User: The target is a DUF7793 domain-containing protein from Adhaeribacter, possibly just one domain of it: MAVIYFQNNYLTLYHHAAESLGHPVWTGFASGDEHRNSVLECVKLIQEEKPQLWLTDNRKMKAVRKADQDWFTQEIIPIMAASYLRKFAVLISEDIFNQMAVENIYQQTTKINNFEMKFFDNEALALAWLKQAAI
The starting nanobody is: EVQLAESGGGLVEPGGSLRLSCAASGRTSNIINMGWGRQAPGKQRELVATIGEGGNAYYVDSVKGRFTISRDNAKNTVYLQMNSLKPEDTAVYYCNAVLLLRGLKLERSWGQGTQVTVSS

Here is the predicted structure of the unmutated complex.
Amino acid sequence: MAVIYFQNNYLTLYHHAAESLGHPVWTGFASGDEHRNSVLECVKLIQEEKPQLWLTDNRKMKAVRKADQDWFTQEIIPIMAASYLRKFAVLISEDIFNQMAVENIYQQTTKINNFEMKFFDNEALALAWLKQAAI
Amino acid sequence: EVQLAESGGGLVEPGGSLRLSCAASGRTSNIINMGWGRQAPGKQRELVATIGEGGNAYYVDSVKGRFTISRDNAKNTVYLQMNSLKPEDTAVYYCNAVLLLRGLKLERSWGQGTQVTVSS
């Protein structure tokens, strides 16, 4: 059963406790504190509920400012890498600038050996992949 | 407030080993990660290794396979085992703790640092 853990104008964050899954659904454009505080709600869920699986739904998410991308890479990636997360699926945004931002972040995450990250354009395929045992 | 006390730095020949320790005290219940950063002369401080309360570790590429971070949760202490040391590892090594505080504030505290010098 999915429960809304947090919601604002830019993020609806679901927690699927039975599947050990964190499931942020992003919409629109946020920057600075609006963006970073929304990300920190995800960190709070990661710390409190310790999910092993993550599905970030970026399909309706718009651009992410460069400064916010740098902040995420510097401050958030190490936290996620040291968490209980094992698999991190991304549903690719319709927005080209978001795709570019996520590609930049992905190149940083290829240096992390603690979890698998994979991109999808189909939610059913992402969920199927998340259910497979981590290798 | 969290206080971080480092020890274990020193002078070592290339290929040698050192083990750093960092004990956390004070209000440690808000700590979500502990780790090590380093600052070489004339460079910015960089993260080196991070460990979560569950023991999962993250390393930057330049130290993977040579450095091992570990944690003793009962003592609120982290260790950095540094093997196969190279001259480019010469830096002041800083312990750090990441705290998630009330009001959704993410803070990083740093220790005073311990010098590691790798030189023949």

Expert: Every structure and binding outcome here is a computed prediction, not a measurement.

User: Numbering sequentially, the binder's L100 in CDR3 rests against target K44. Would L100Q bind less well than the template, meaning the best design so far?

Expert: Yes, less well, by prediction. No reliable pose emerges, but polar glutamine may be a poorer partner for the lysine's hydrocarbon stem.

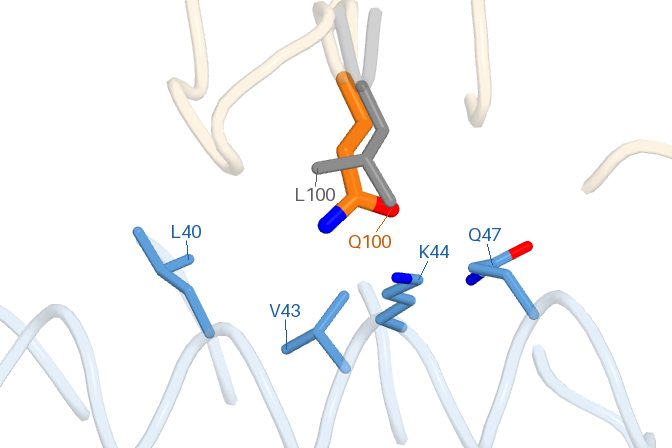
L100Q near target L40, V43, K44 and Q47, with the old side chain gray, the new one orange and target residues blue. In every panel, a dashed line is a polar contact in that particular model; the text goes by what most predictions agree on, which may be fewer bonds.

User: G52 in CDR2 grazes target A82. Is G52T going to bind worse?

Expert: Yes, the prediction is far worse, with no dependable placement. There may be no room for a branched side chain here.

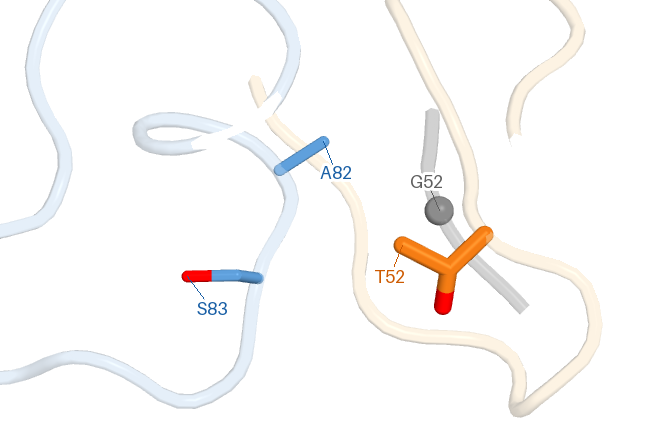
G52T beside target A82 and S83.

User: Its neighbour I51 also brushes target A82. Is I51L a stronger binder?

Expert: No, it's predicted to be weaker, and its pose is uncertain. Leucine branches farther from the backbone, which may support CDR2 less well.

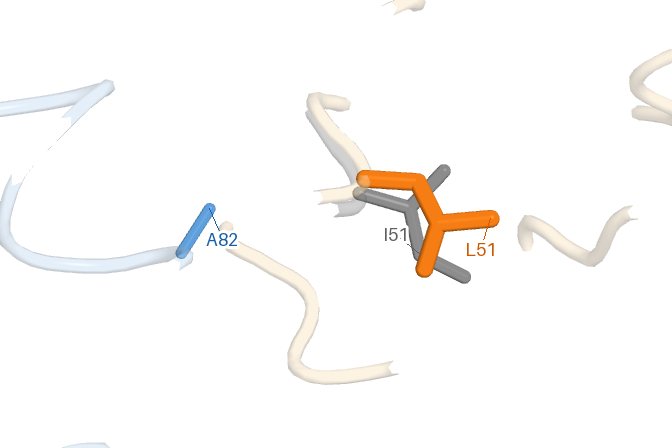
I51L with target A82.

User: In CDR3, L104 contacts target L40, E41 and K44, while L106 contacts target L40 and I79. Is L104I with L106D likely to gain or lose affinity?

Expert: Likely to lose a great deal, with no trustworthy pose. Putting a charge against hydrophobic target residues is a plausible cause, but the two swaps can't be separated.

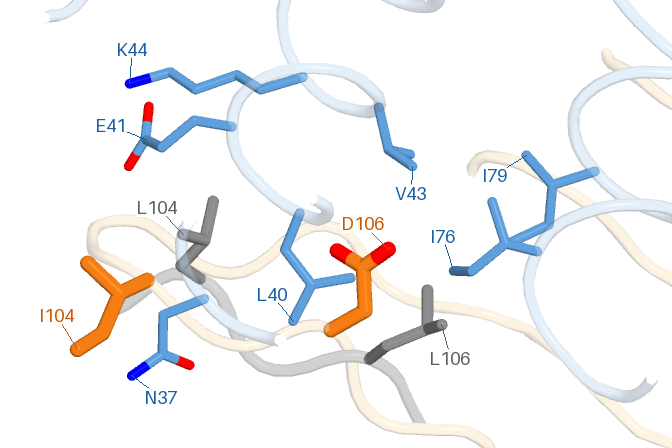
L104I and L106D near target L40, E41, K44 and I79.

User: G54 in CDR2 lightly touches target Y84. If the template acquires G54D, which way does binding move?

Expert: Sharply downward, most likely. The model settles on no clear pose; perhaps this turn needs glycine's small size or backbone freedom.

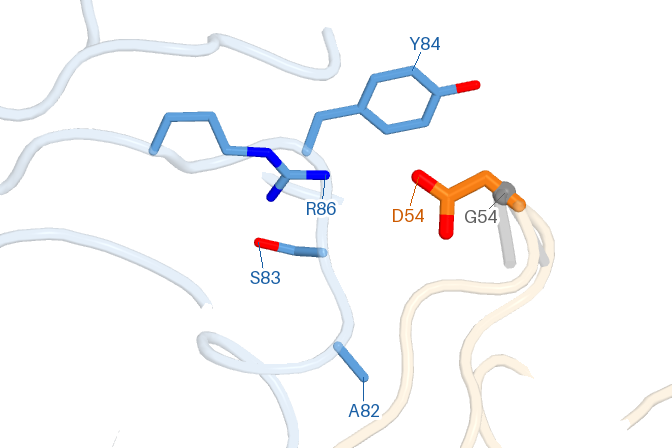
G54D near target A82, S83, Y84 and R86.

User: T50 in CDR2 skims target P78 and A82. Is binding enhanced by T50Y?

Expert: No, predicted binding is greatly diminished. The placement is unreliable, though a large ring could crowd the target helix here.

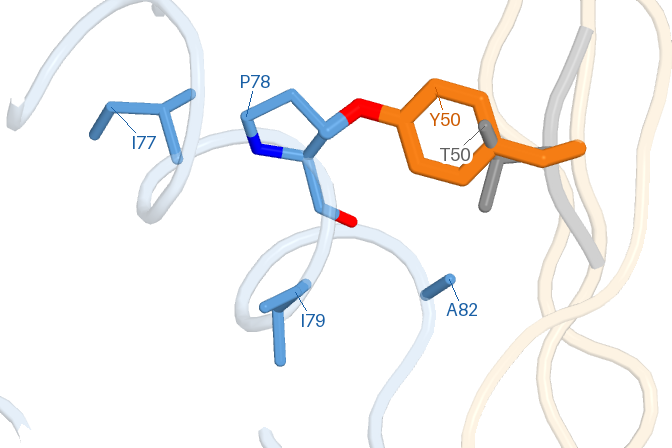
T50Y with target P78, I79 and A82.

User: I32 in CDR1 lies against target Q47 and I79. Would I32G bind less well?

Expert: Yes, far less well in the prediction, with no firm pose. Removing the side chain probably sacrifices hydrophobic contact and loosens the loop.

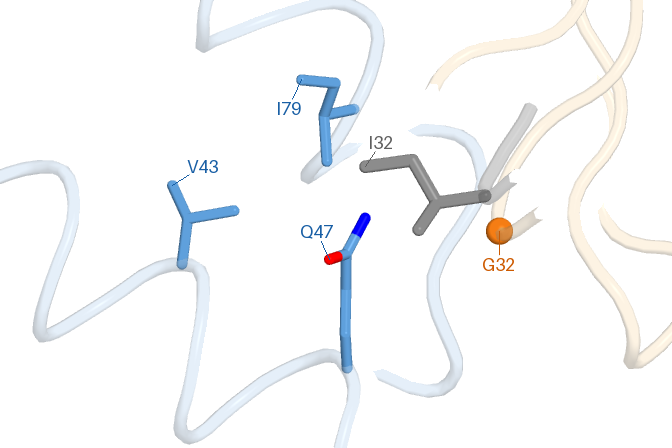
I32G near target V43, Q47 and I79.

User: Next, G54D, at the glycine by target Y84, joins Y59W, at a CDR2 tyrosine with no lasting target contact. Is this design going to bind worse?

Expert: Yes, it's predicted to be worse. The drop is milder than with G54D alone, but without a credible pose, the contacts can't say why.

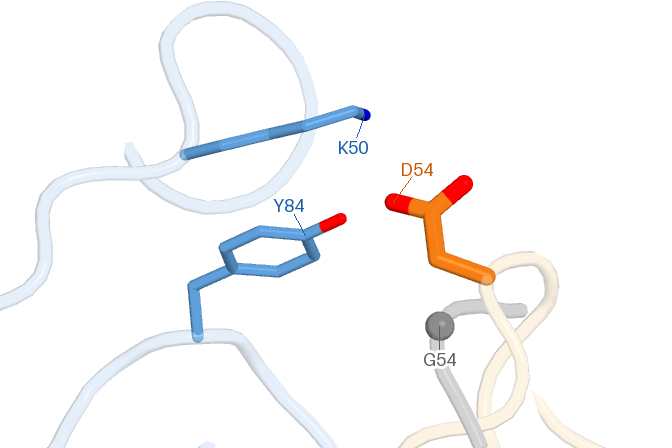
G54D near target K50 and Y84.

User: E107 in CDR3 makes no persistent target contact. Is E107P a stronger binder?

Expert: No, it's expected to bind about as well. Proline stays off the target too, while the binder's T50 settles against target P78. The loop seems to tolerate proline, but the template remains the starting sequence.

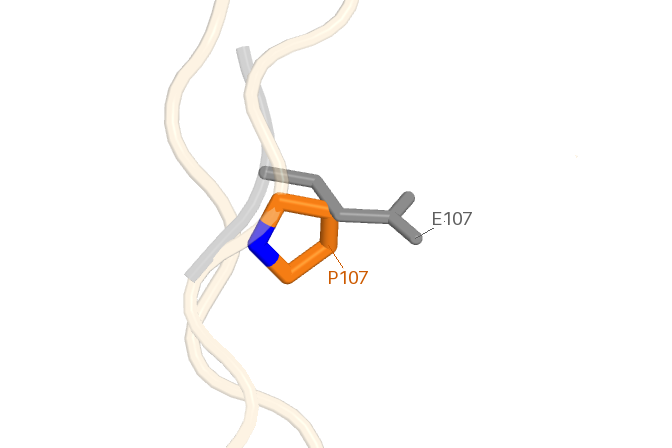
E107P, with no target residue near enough to draw.

User: Back at G54, on the fringe of target Y84, is G54M likely to gain or lose affinity?

Expert: Likely to lose it, and the pose is unresolved. Methionine is neutral, so aspartate's charge probably isn't the whole problem.

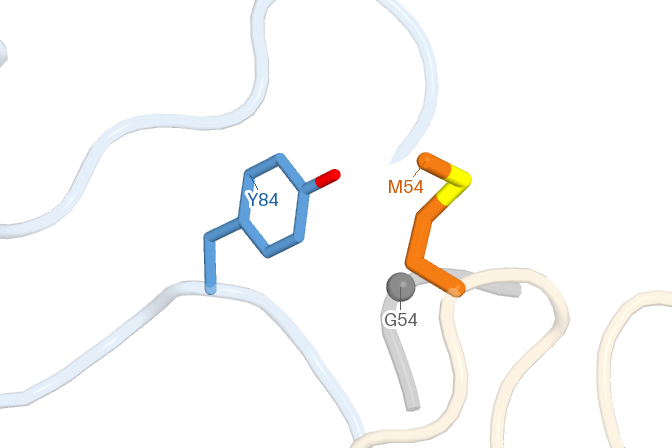
G54M beside target Y84.

User: If that same glycine by target Y84 takes the swap G54R, where does binding go?

Expert: Steeply downward, most likely, again without a convincing pose. Acidic, neutral and basic replacements all fare badly, suggesting a need for glycine itself.

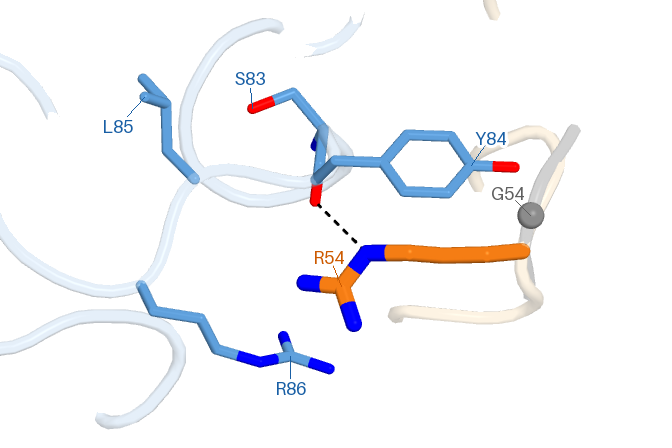
G54R near target S83, Y84 and R86.

User: Y58 in CDR2 sits against target P78, A81 and I112. Is binding enhanced by Y58W?

Expert: Yes, enhanced in the prediction, so this becomes the template. W58 keeps target P78 and A81 but loses steady contact with I112. The binder's T50 gains target P78, and its framework D61 lets go of target K111. The broader ring may cover the helix's nonpolar surface better, though the contacts alone don't explain the gain.

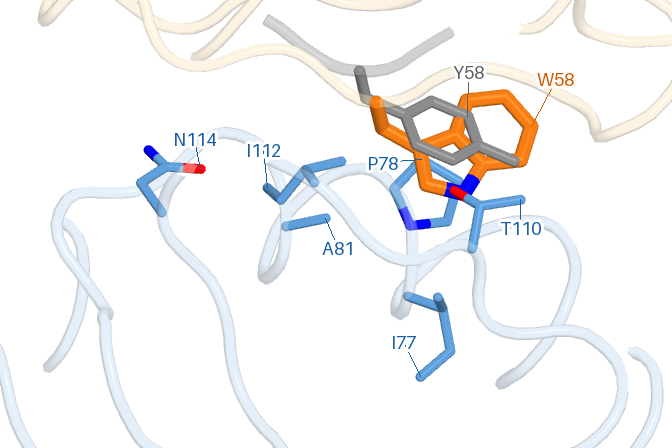
Y58W among target P78, A81, I112 and N114.

User: N33 in CDR1 grazes target P78, I79 and A82, and E53 in CDR2 forms a salt bridge with target K50. Would N33E with E53Y bind less well than the new template?

Expert: Yes, far less well by prediction, with no reliable pose. One swap puts a charge by a nonpolar patch and the other removes the salt bridge's acid; either could be responsible.

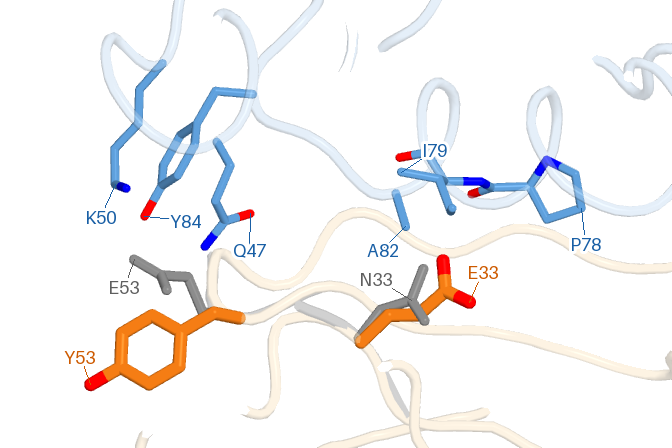
N33E and E53Y, laid onto the earlier design's pose, near target K50, P78, I79 and A82.

User: With N33 only brushing that patch, is N33T alone going to bind worse?

Expert: No, it's predicted to bind better, and it joins Y58W in the template. T33 now nestles against target I79, probably because threonine's methyl group suits isoleucine better than an amide does.

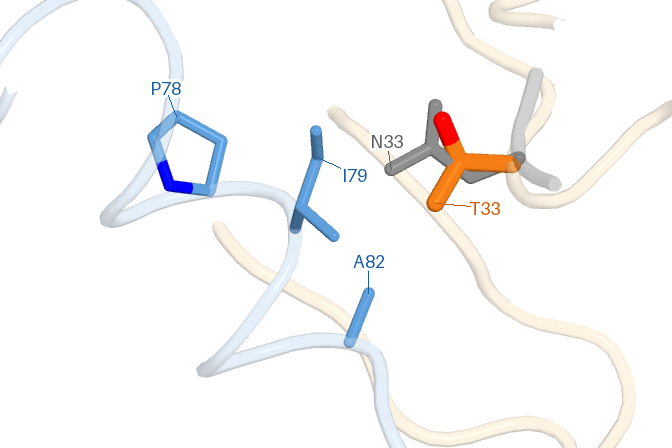
N33T beside target P78, I79 and A82.

User: Returning to I32, which contacts target Q47 and I79, is I32Y a stronger binder?

Expert: No, it's predicted to be much weaker. Y32 meets the same target residues, but the binder's T33 loses its hold on I79. The ring may displace its neighbour; given the glycine result, this site seems to want a medium-sized hydrophobe.

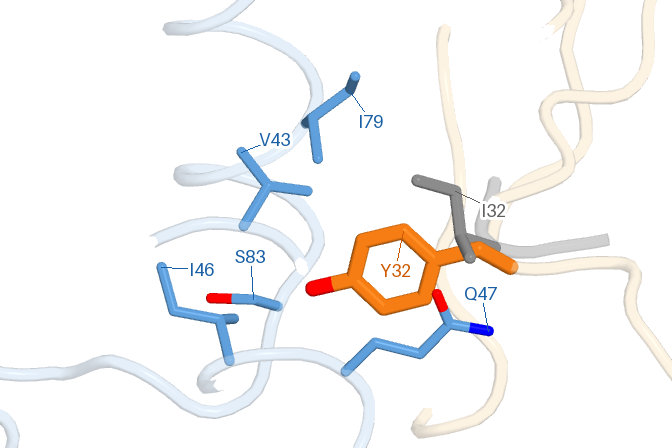
I32Y near target V43, Q47 and I79.

User: N56 in CDR2 contacts target A82 and hydrogen-bonds to the backbone of target S83. L104 in CDR3 touches target L40, E41 and K44. Is N56F with L104V likely to gain or lose affinity?

Expert: Likely to gain, and both swaps enter the template. F56 gives up the hydrogen bond but spans target A82, Y84, R86 and N114. The shorter V104 keeps target L40 and E41 and loses K44. The ring's wider coverage could explain the gain, but neither swap appears alone, so neither can take the credit.

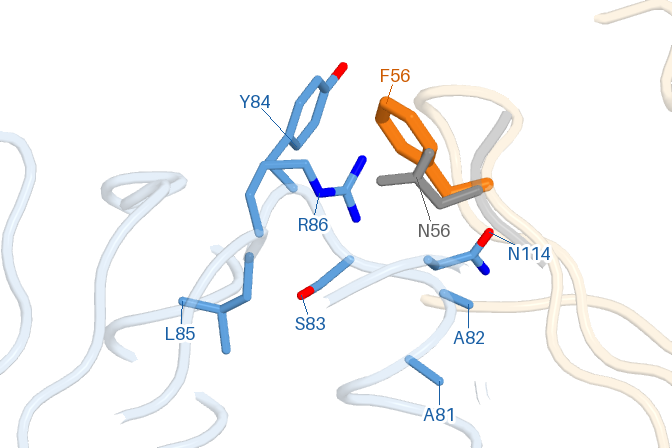
N56F among target A82, Y84, R86 and N114.

User: I51 still only skims target A82. If the template acquires I51V, which way does binding move?

Expert: Probably nowhere. V51 has the same faint contact, and the template keeps isoleucine. Valine, unlike leucine, shares isoleucine's branching next to the backbone, which may be what matters.

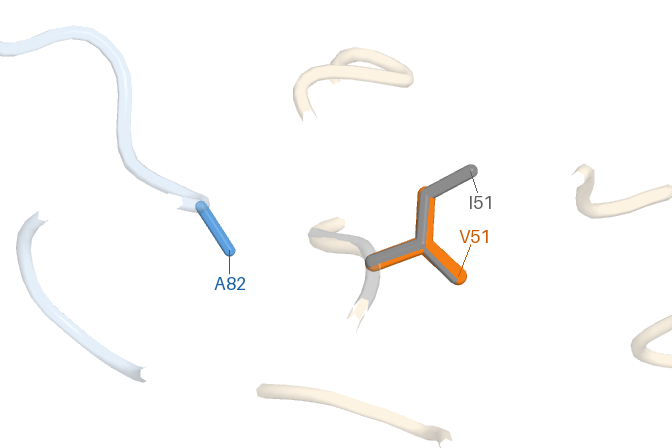
I51V with target A82.

User: A57 in CDR2 lightly touches target A81, A82 and N114. Is binding enhanced by A57S?

Expert: No, predicted binding is essentially unaltered, so alanine stays. S57 brushes target A81 and A82 but no longer N114, suggesting that this light contact matters little.

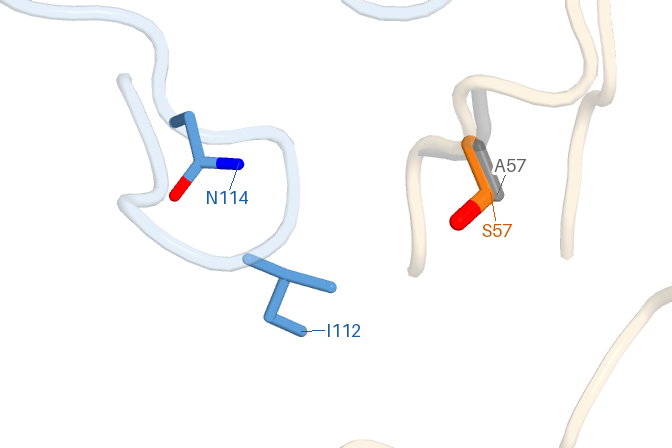
A57S near target I112 and N114.

User: Which design is best overall?

Expert: The template carrying N33T, N56F, Y58W and L104V has a confidently modelled interface and is predicted to bind far better than the start: EVQLAESGGGLVEPGGSLRLSCAASGRTSNIITMGWGRQAPGKQRELVATIGEGGFAWYVDSVKGRFTISRDNAKNTVYLQMNSLKPEDTAVYYCNAVLLLRGVKLERSWGQGTQVTVSS

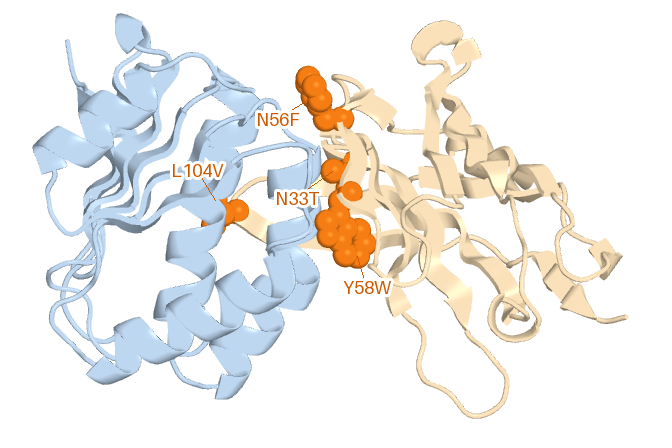
The final complex, with the target pale blue, the binder pale orange and side chains that differ from the start as orange spheres.

User: What does this target want from a binder?

Expert: The predictions favor close nonpolar coverage of the target helix bearing P78, I79, A81 and A82. On the binder, that means a medium hydrophobe at 32, threonine at 33 and 50, and tryptophan at 58, which in the final model also reaches target I112. Phenylalanine at 56 extends onto the neighbouring target loops, though its support comes only alongside L104V.

The binder's aliphatic L100, V104 and L106 cover the target helix running from L40 to K44. Polar links complete the modelled interface: binder E53 pairs with target K50, R108 with target E75, and framework K64 with the backbone of target K111.

The predictions also favor keeping the binder's glycines at 52 and 54, and isoleucine or valine at 51. They argue against tyrosine at 32 or 50, glycine at 32 and glutamine at 100. Acids at 33 or 106 and loss of E53 look risky too, although those swaps appear only in pairs.